Nanobody side chains at the surface of a copper-binding protein

An aspartate stands out at this site, set in a loop where three side chains of the starting nanobody converge on it. Nearby lies a greasy patch rich in methionine. Both belong to the target, a copper-binding protein from Planctomycetota. Every structure and binding effect described here comes from prediction, and none from measurement.

Target sequence: MQTSRRLLTLGIILGLGLAAGCQRGPSGKDAKGQSYELKGKVTAVDLKKPAVTLDHQDIPGLMKAMQMEFRVEDAKLLEGIKPGDEVKGELVKEDSGPVITRLQKTVREP

Starting nanobody: DVQLQASGGGSVQAGGSLRLSCVASQNISSFYSMGWYRQVPGSQRERVALIFGRLTFYAGSVEGRFTISRDNAKNSIYLQMNNLKPEDSAVYYCRANDKDSYWGQGTQVTVSS

Computed backbone of the complex, before any changes:
Amino acid sequence: MQTSRRLLTLGIILGLGLAAGCQRGPSGKDAKGQSYELKGKVTAVDLKKPAVTLDHQDIPGLMKAMQMEFRVEDAKLLEGIKPGDEVKGELVKEDSGPVITRLQKTVREP
Amino acid sequence: DVQLQASGGGSVQAGGSLRLSCVASQNISSFYSMGWYRQVPGSQRERVALIFGRLTFYAGSVEGRFTISRDNAKNSIYLQMNNLKPEDSAVYYCRANDKDSYWGQGTQVTVSS
């Protein structure tokens, strides 16, 4: 009887509920107002959605480093933001998905 | 002016499966996110699944049993519901988001024990 393997397989089951190639977000009962720091490089800007596409660094507790489009809360956050810019900011989990609530161009990237 | 048409609800026994469909009147690639919500009379509408770019999010109660998917060519999202339980009985709604939110009409899912 492989009792220890059954315990390990129960742990693996956590990953099967997600679509292949996708990273599972936090649990489905999202707390509104929970915020996450964001850093990355802008790859595209869409003023009409409004949204920004970022090559972002790891966001602990939410997602691994990847390229992804994010809606911004207010189109004014995109003023002066261009592809190639390094940025920092804040994401907030909302019912419609993560949304950027702050976004600043970093002037002197280390 | 965005219209969402949900379908695929019905009655099944516990342990059964259903697949919900939601067809949009425009290219779904233009939406920021799309998802499925459910509501039991007397309760608030609960998010069941959300597709957001390459990420999917699920309510804990449906994890491992439900799968949201997208077909851009058919302007549709789907909810595959496996191993259904009586507590999954609800009216299911699809939702699409850009700078505004759009809701489809509900489709009833009834799971008998």

Residues are numbered sequentially along each chain, not by an antibody scheme. The aspartate is the target's Asp95, held by the binder's Tyr37, Arg47 and Arg95. The binder's CDR2 loop lies over the target's Met63, Met66, Met68, Phe70 and Pro98, while CDR1 and CDR3 reach Lys49, Arg71 and Ser96. Each candidate carries one or two swaps in the binder and is compared with the parent sequence, the best design up to that point.

1. Does the R54P candidate, altered in CDR2, hold the target as well as before? Result: Yes, and it is predicted to hold better. Arg54 hydrogen-bonds to the backbone of the target's Gln67. In a shifted pose, Pro54 rests on the target's Met66 and Met68 and makes a backbone hydrogen bond with Gln23. The binder's Thr56 gains backbone bonds to Gln23 and Gly25, though its Tyr37 loses one to Asp95. A rigid, nonpolar ring plausibly suits the methionines and steadies the loop. R54P enters the parent sequence.

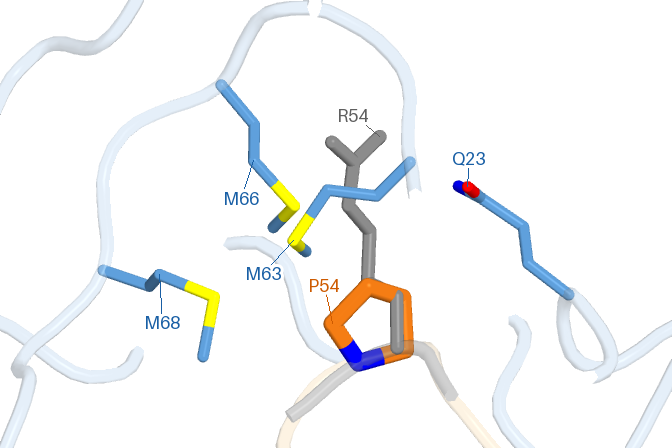
R54P beside the target's Gln23, Met63, Met66 and Met68, with the old side chain in gray, the new one in orange and target residues in blue. In every panel, a dashed line is a polar contact in that particular model; the description keeps to bonds found in a majority of the models.

2. What is the binding consequence of F52W, also in CDR2? Result: Greatly enhanced binding is predicted. Phe52 sits against the target's Met68, Phe70 and Pro98. Trp52 keeps all three and reaches Met63 as the pose adjusts. Its broader ring system probably fills this hydrophobic space more completely. F52W is carried forward.

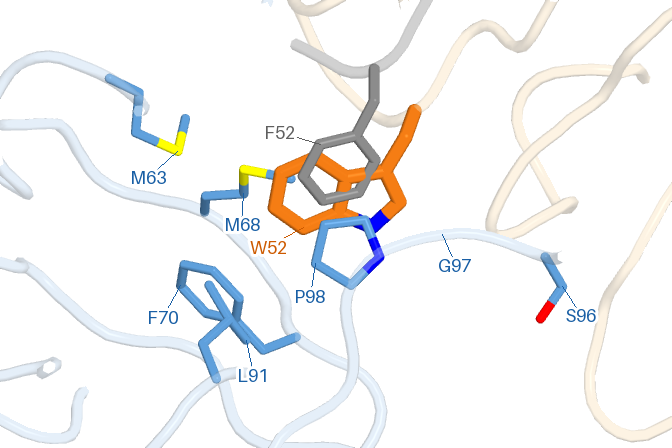
F52W among the target's Met63, Met68, Phe70 and Pro98.

3. What is the verdict on P54D? Result: Strongly detrimental, by prediction. Pro54 now lies against the target's Met63, Met66 and Met68, but with aspartate the complex cannot be modelled with confidence. Likely costs are a charge among nonpolar neighbours and a looser backbone. Pro54 stays.

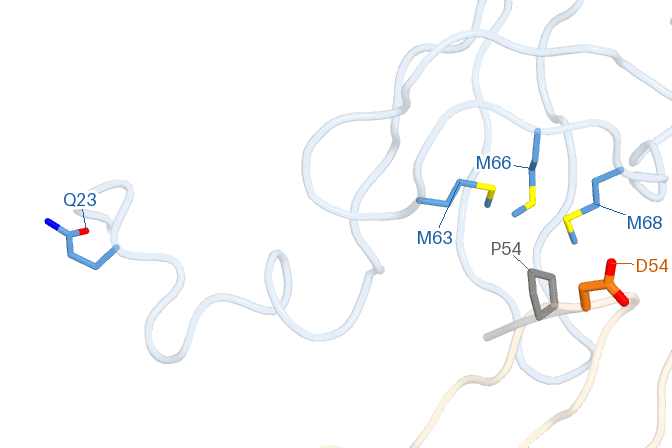
P54D near the target's Gln23, Met63, Met66 and Met68.

4. Would Y32R, in CDR1, hurt how this binder sticks? Result: Yes, it is predicted to hurt badly. In the parent sequence, Tyr32 leans on the target's Lys49 and Arg71 and hydrogen-bonds to the Lys49 backbone. Arg32 yields no reliable pose. It would put a positive charge beside two others, so repulsion is a reasonable guess. The swap is dropped.

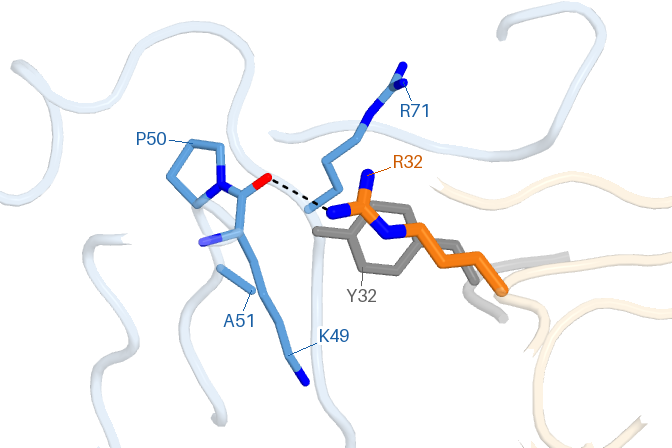
Y32R beside the target's Lys49, Pro50, Ala51 and Arg71.

5. Would W52E be worth keeping? Result: No, predicted binding falls steeply. Trp52 covers the target's Met63, Met68, Phe70 and Pro98, whereas the glutamate candidate finds no convincing placement. A carboxylate presumably gives up water here with no partner to repay it. Trp52 remains.

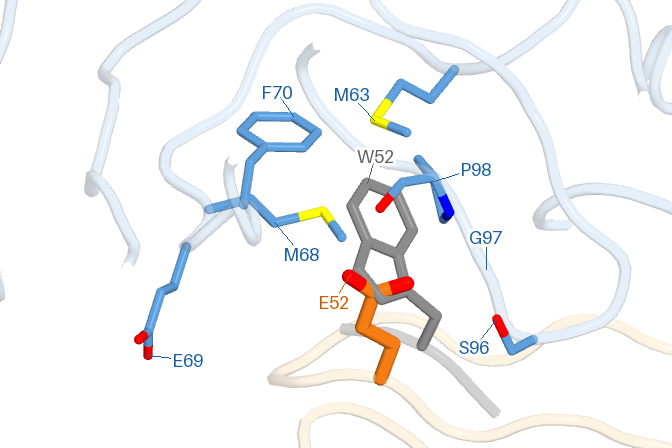
W52E with the target's Met63, Met68, Phe70 and Pro98.

6. With F57L in CDR2, does the binder hold on as well as before? Result: No, its expected grip is far weaker. Phe57 spans the target's Gly25, Pro26, Leu62, Lys93 and Pro98, while Leu57 keeps no lasting contact. The pose moves, parting the binder's Pro54 from Met63 and breaking Thr56's bond to Gln23. Being greasy seems insufficient here, and the flat ring's reach may matter. Phe57 is retained.

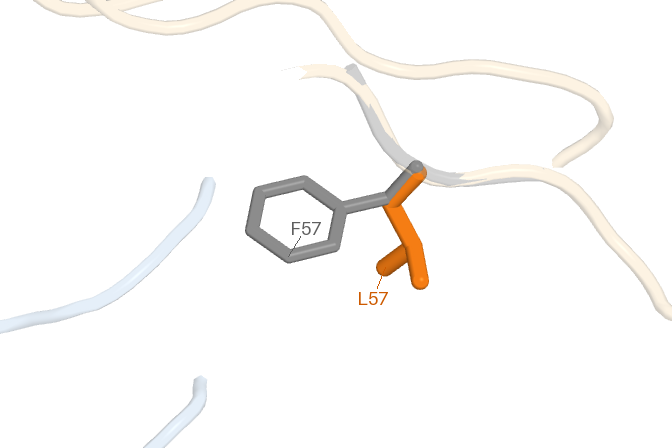
F57L, with no target residue near enough to be drawn.

7. How does P54M affect binding? Result: Sharply reduced binding is predicted. Where Pro54 touches three target methionines, Met54 touches only Met66. The pose shifts, and the binder's positions 54 and 56 both lose their backbone bonds to the target's Gln23. Since methionine is also nonpolar, proline's shape and stiffness look important. The parent sequence stands.

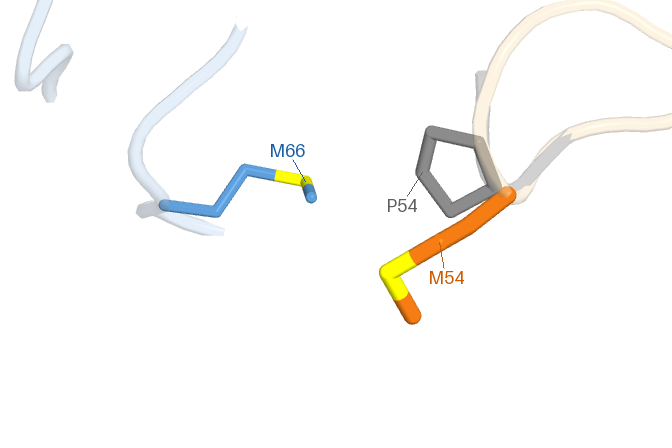
P54M next to the target's Met66.

8. What is the verdict on Y32F together with K99P, in CDR3? Result: Predicted to be beneficial. In an adjusted pose, Phe32 gives up tyrosine's hydrogen bond to the target's Lys49 but adds Ala51, Glu69 and Phe70 to its packing against Lys49 and Arg71. The binder's Lys99 only grazes the target's Lys48 and Lys49, whereas Pro99 settles against Lys49 and Arg71. A better-seated ring and one less positive charge could each help, but their shares cannot be separated. Both swaps join the parent sequence.

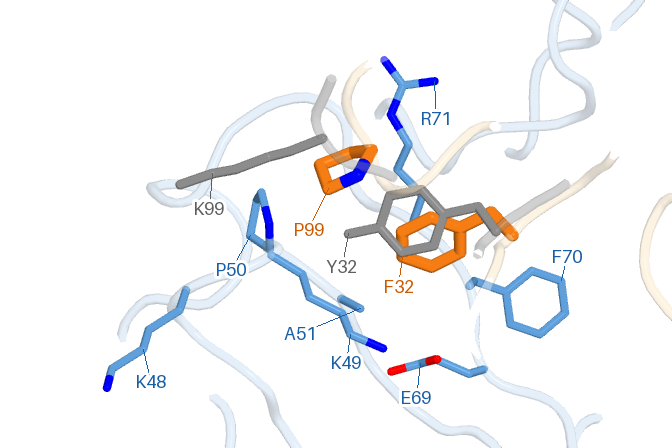
Y32F and K99P around the target's Lys49, Ala51, Glu69, Phe70 and Arg71.

9. Would W52V with F57Y harm binding? Result: Yes, the predicted harm is large. Val52 keeps the target's Met68 and Pro98 but misses Met63 and Phe70. Phe57 rests on the target's Gly25, Pro26 and Leu62, while Tyr57 merely brushes Leu62, Met63 and Pro98. The pose changes, and the binder's Pro54 loses Gln23 and Met63. Valine may be too small, though either swap could be responsible. Neither is kept.

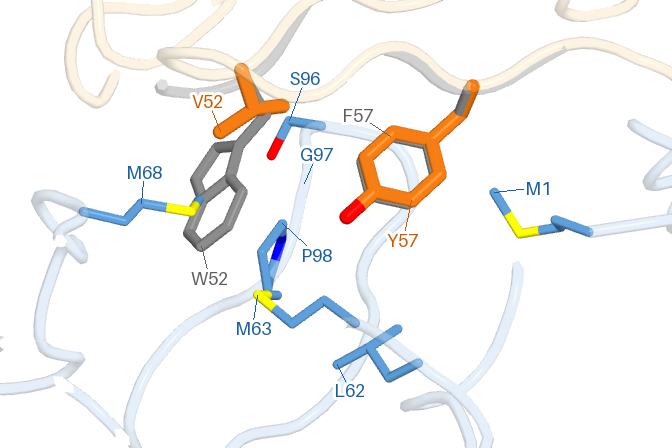
W52V and F57Y near the target's Leu62, Met63, Met68 and Pro98.

10. Would L50S with W52V, both in CDR2, be worth adopting? Result: No, computed binding declines severely. The binder's Leu50 lies against the target's Ser96, and its Trp52 against the methionine patch. With both made smaller, no trustworthy pose emerges. Lost nonpolar surface is a likely cause, but the blame cannot be divided. Both are set aside.

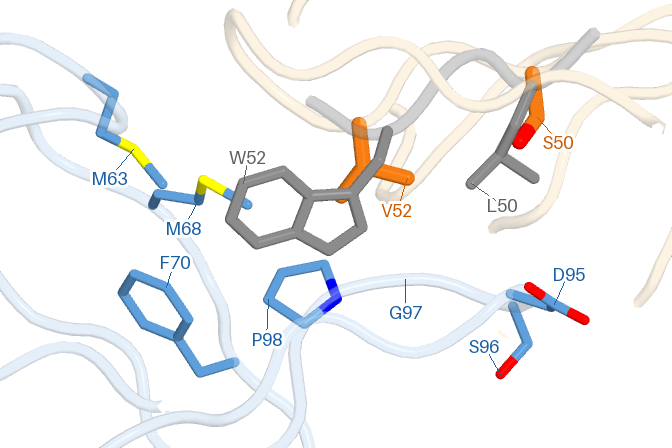
L50S and W52V by the target's Met68, Phe70, Ser96 and Pro98.

11. Does a candidate with F32Y and P54M hold on as well as the parent sequence? Result: No, it is predicted to hold far less well. Tyr32 hydrogen-bonds to the backbone of the target's Arg71 and Pro98 but loses phenylalanine's packing on Lys49, Ala51 and Glu69. Met54 again reaches only Met66, and the binder's Leu55 and Thr56 lose Gln23 as the pose moves. P54M was costly alone, so it may explain much of this. Phe32 and Pro54 stay.

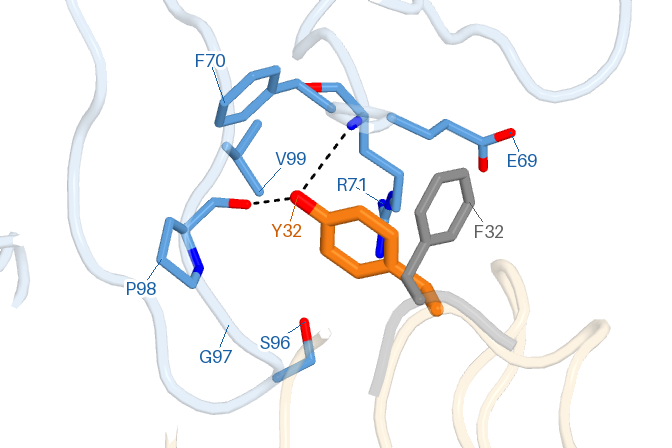
F32Y beside the target's Glu69, Phe70, Arg71 and Pro98.

12. What follows for binding from P54L with Y58M, both in CDR2? Result: Much weaker binding is expected. Pro54 engages the target's Gln23 and three methionines, while Tyr58 has no stable contact. The candidate gives no dependable pose. Earlier replacements cast suspicion on losing the proline, although Tyr58 could be supporting the nanobody's own structure. The pair is discarded.

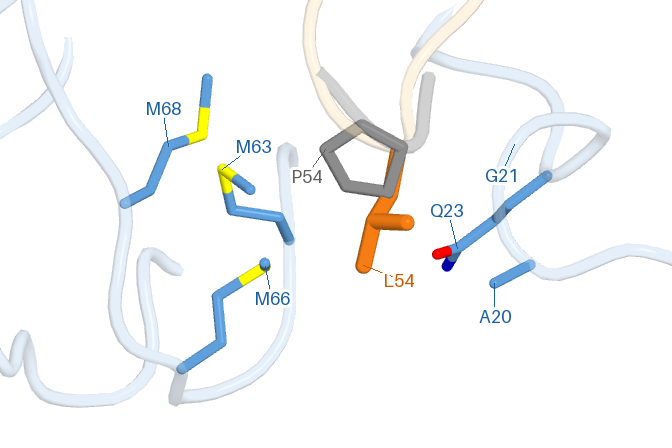
P54L near the target's Gln23, Met63, Met66 and Met68.

13. What is the verdict on P99W? Result: Detrimental, as modelled. Pro99 touches the target's Lys49 and Arg71, but Trp99 touches only Lys49. The backbone of the binder's Asp98 gains a hydrogen bond to Arg71, apparently without making up the difference. A compact residue seems to fit this spot better. Pro99 is kept.

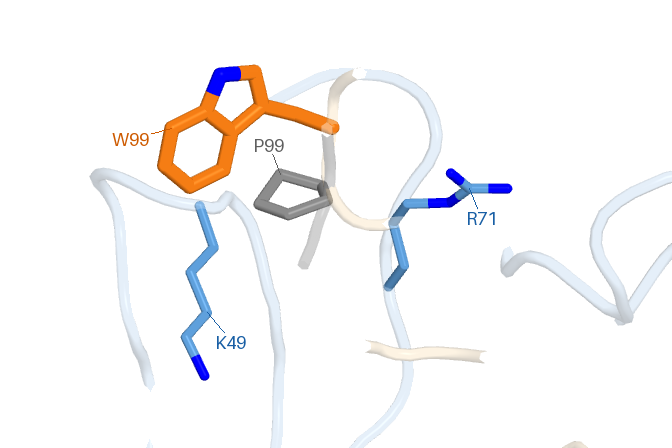
P99W with the target's Lys49 and Arg71.

14. Would the reversal W52F hurt? Result: Yes, it is predicted to hurt a great deal. Phe52 reaches the same target residues as tryptophan, including Met63, and adds Gly97, so its own partners do not explain the drop. The losses appear nearby: the binder's Pro54 leaves Met63, and its Leu55 leaves Gln23 and Gly25. Tryptophan's bulk may help seat the whole loop, and it stays.

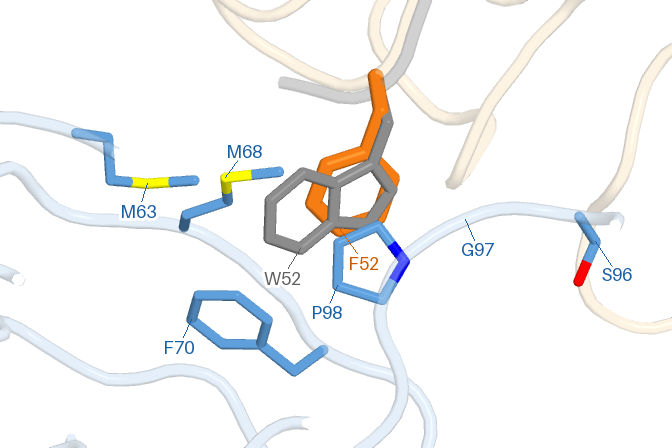
W52F among the target's Met63, Met68, Phe70, Gly97 and Pro98.

15. Would G53N with Y58V, both in CDR2, be worth keeping? Result: No, predicted binding drops markedly. Position 53 only skims the target's Met68 before and after, and position 58 makes no steady contact either way. Yet the pose shifts: the binder's Phe57 gains Pro98, but Pro54 loses its bond to Gln23, and Leu55 loses Gln23 and Gly25. Either swap may disturb the loop's shape. Neither goes forward.

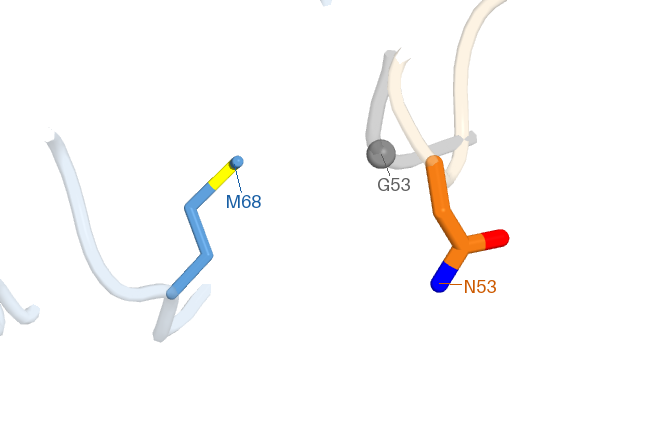
G53N next to the target's Met68.

16. Does the T56S candidate, altered in CDR2, hold on as well as before? Result: Yes, about as well, by prediction. Thr56 makes backbone hydrogen bonds to the target's Gln23 and Gly25, while Ser56 has no persistent contact. The binder's Leu55 also loses Gln23, and its Trp52 picks up Leu91. The contacts do not readily explain so even an outcome, but they suggest Thr56's bonds are dispensable. The parent sequence is unchanged.

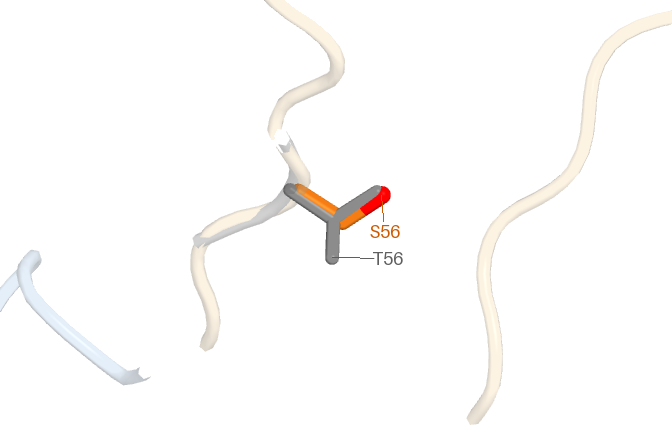
T56S, with no target residue within drawing range.

17. What does S33G, in CDR1, do to binding? Result: Reduced binding is predicted. Ser33 hydrogen-bonds to the backbone of the target's Ser96, and Gly33 has no regular partner. The pose moves, and the binder's Leu55 slips off Gly25. The small hydroxyl probably serves as an anchor, and glycine may also loosen the loop. Ser33 remains.

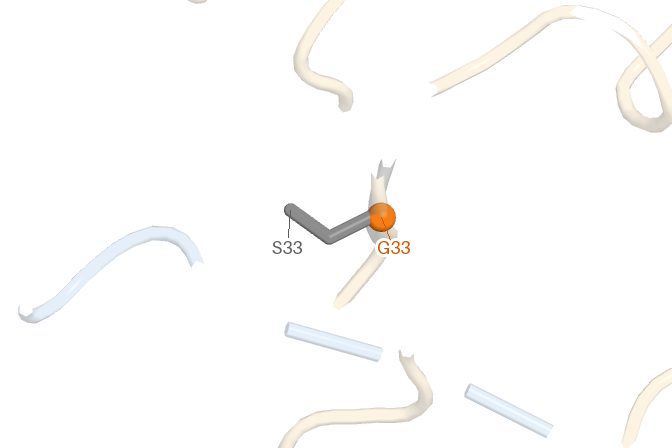
S33G, shown without target residues because none lies close enough.

18. What is the verdict on F57M? Result: Predicted to be detrimental. Met57 trades phenylalanine's contacts with the target's Gly25, Pro26 and Leu62 for Lys93 and Pro98. In the altered pose, the binder's Pro54 and Leu55 lose Gln23, and Leu55 also loses Gly25. Like leucine, methionine seems unable to stand in for the flat ring. Phe57 stays.

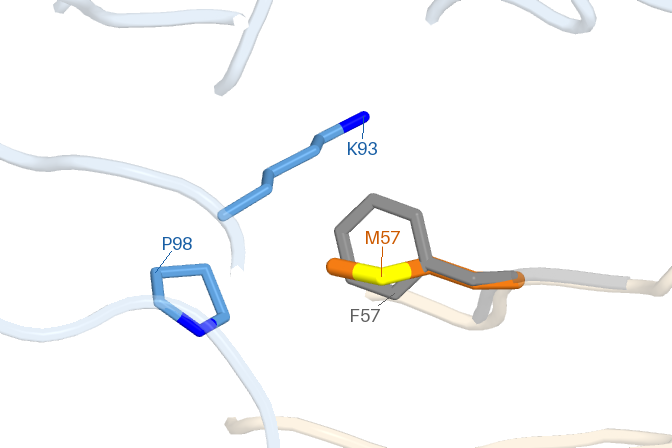
F57M beside the target's Lys93 and Pro98.

The best design overall is candidate 8, carrying R54P, F52W, Y32F and K99P. It is predicted to bind far better than the starting nanobody, with a confidently modelled interface.

Final sequence: DVQLQASGGGSVQAGGSLRLSCVASQNISSFFSMGWYRQVPGSQRERVALIWGPLTFYAGSVEGRFTISRDNAKNSIYLQMNNLKPEDSAVYYCRANDPDSYWGQGTQVTVSS

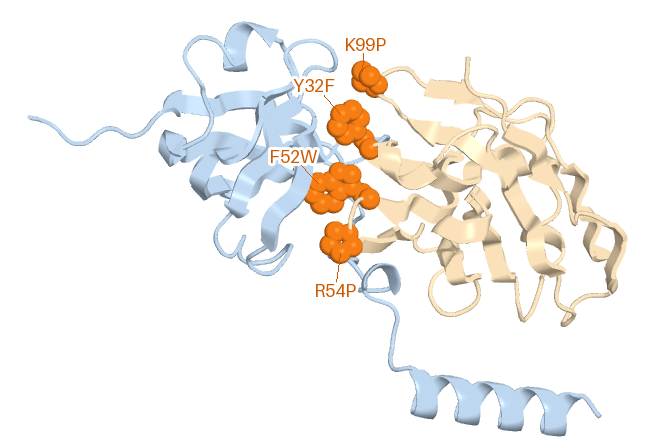
The whole final complex, with the target in pale blue, the binder in pale orange and side chains that differ from the start as orange spheres.

What, then, does this target want? Above all, the predictions favor a well-shaped, nonpolar CDR2. That means a large tryptophan at binder position 52 against the target's Met63, Met68, Phe70 and Pro98, a rigid proline at 54 on the methionines, and phenylalanine at 57 against Gly25, Pro26 and Leu62. The binder's Leu55 packs alongside them, and position 56 tolerates threonine or serine.

Beside the target's Lys49 and Arg71, the predictions favor uncharged residues, with the binder's Phe32 and Pro99 the best pairing tried. They also favor keeping Ser33 for its hydrogen bond to the target's Ser96. The binder's Tyr37, Arg47 and Arg95 hold the target's Asp95, and its Glu63 forms a salt bridge with Arg24, though no swap tests these positions.

The predictions argue against acidic side chains on the methionine patch, arginine at 32, tryptophan at 99, a smaller residue at 52, and leucine or methionine at 57. Matching a greasy surface is only a beginning, for the favored side chains also have the size and stiffness that appear to keep the loop seated.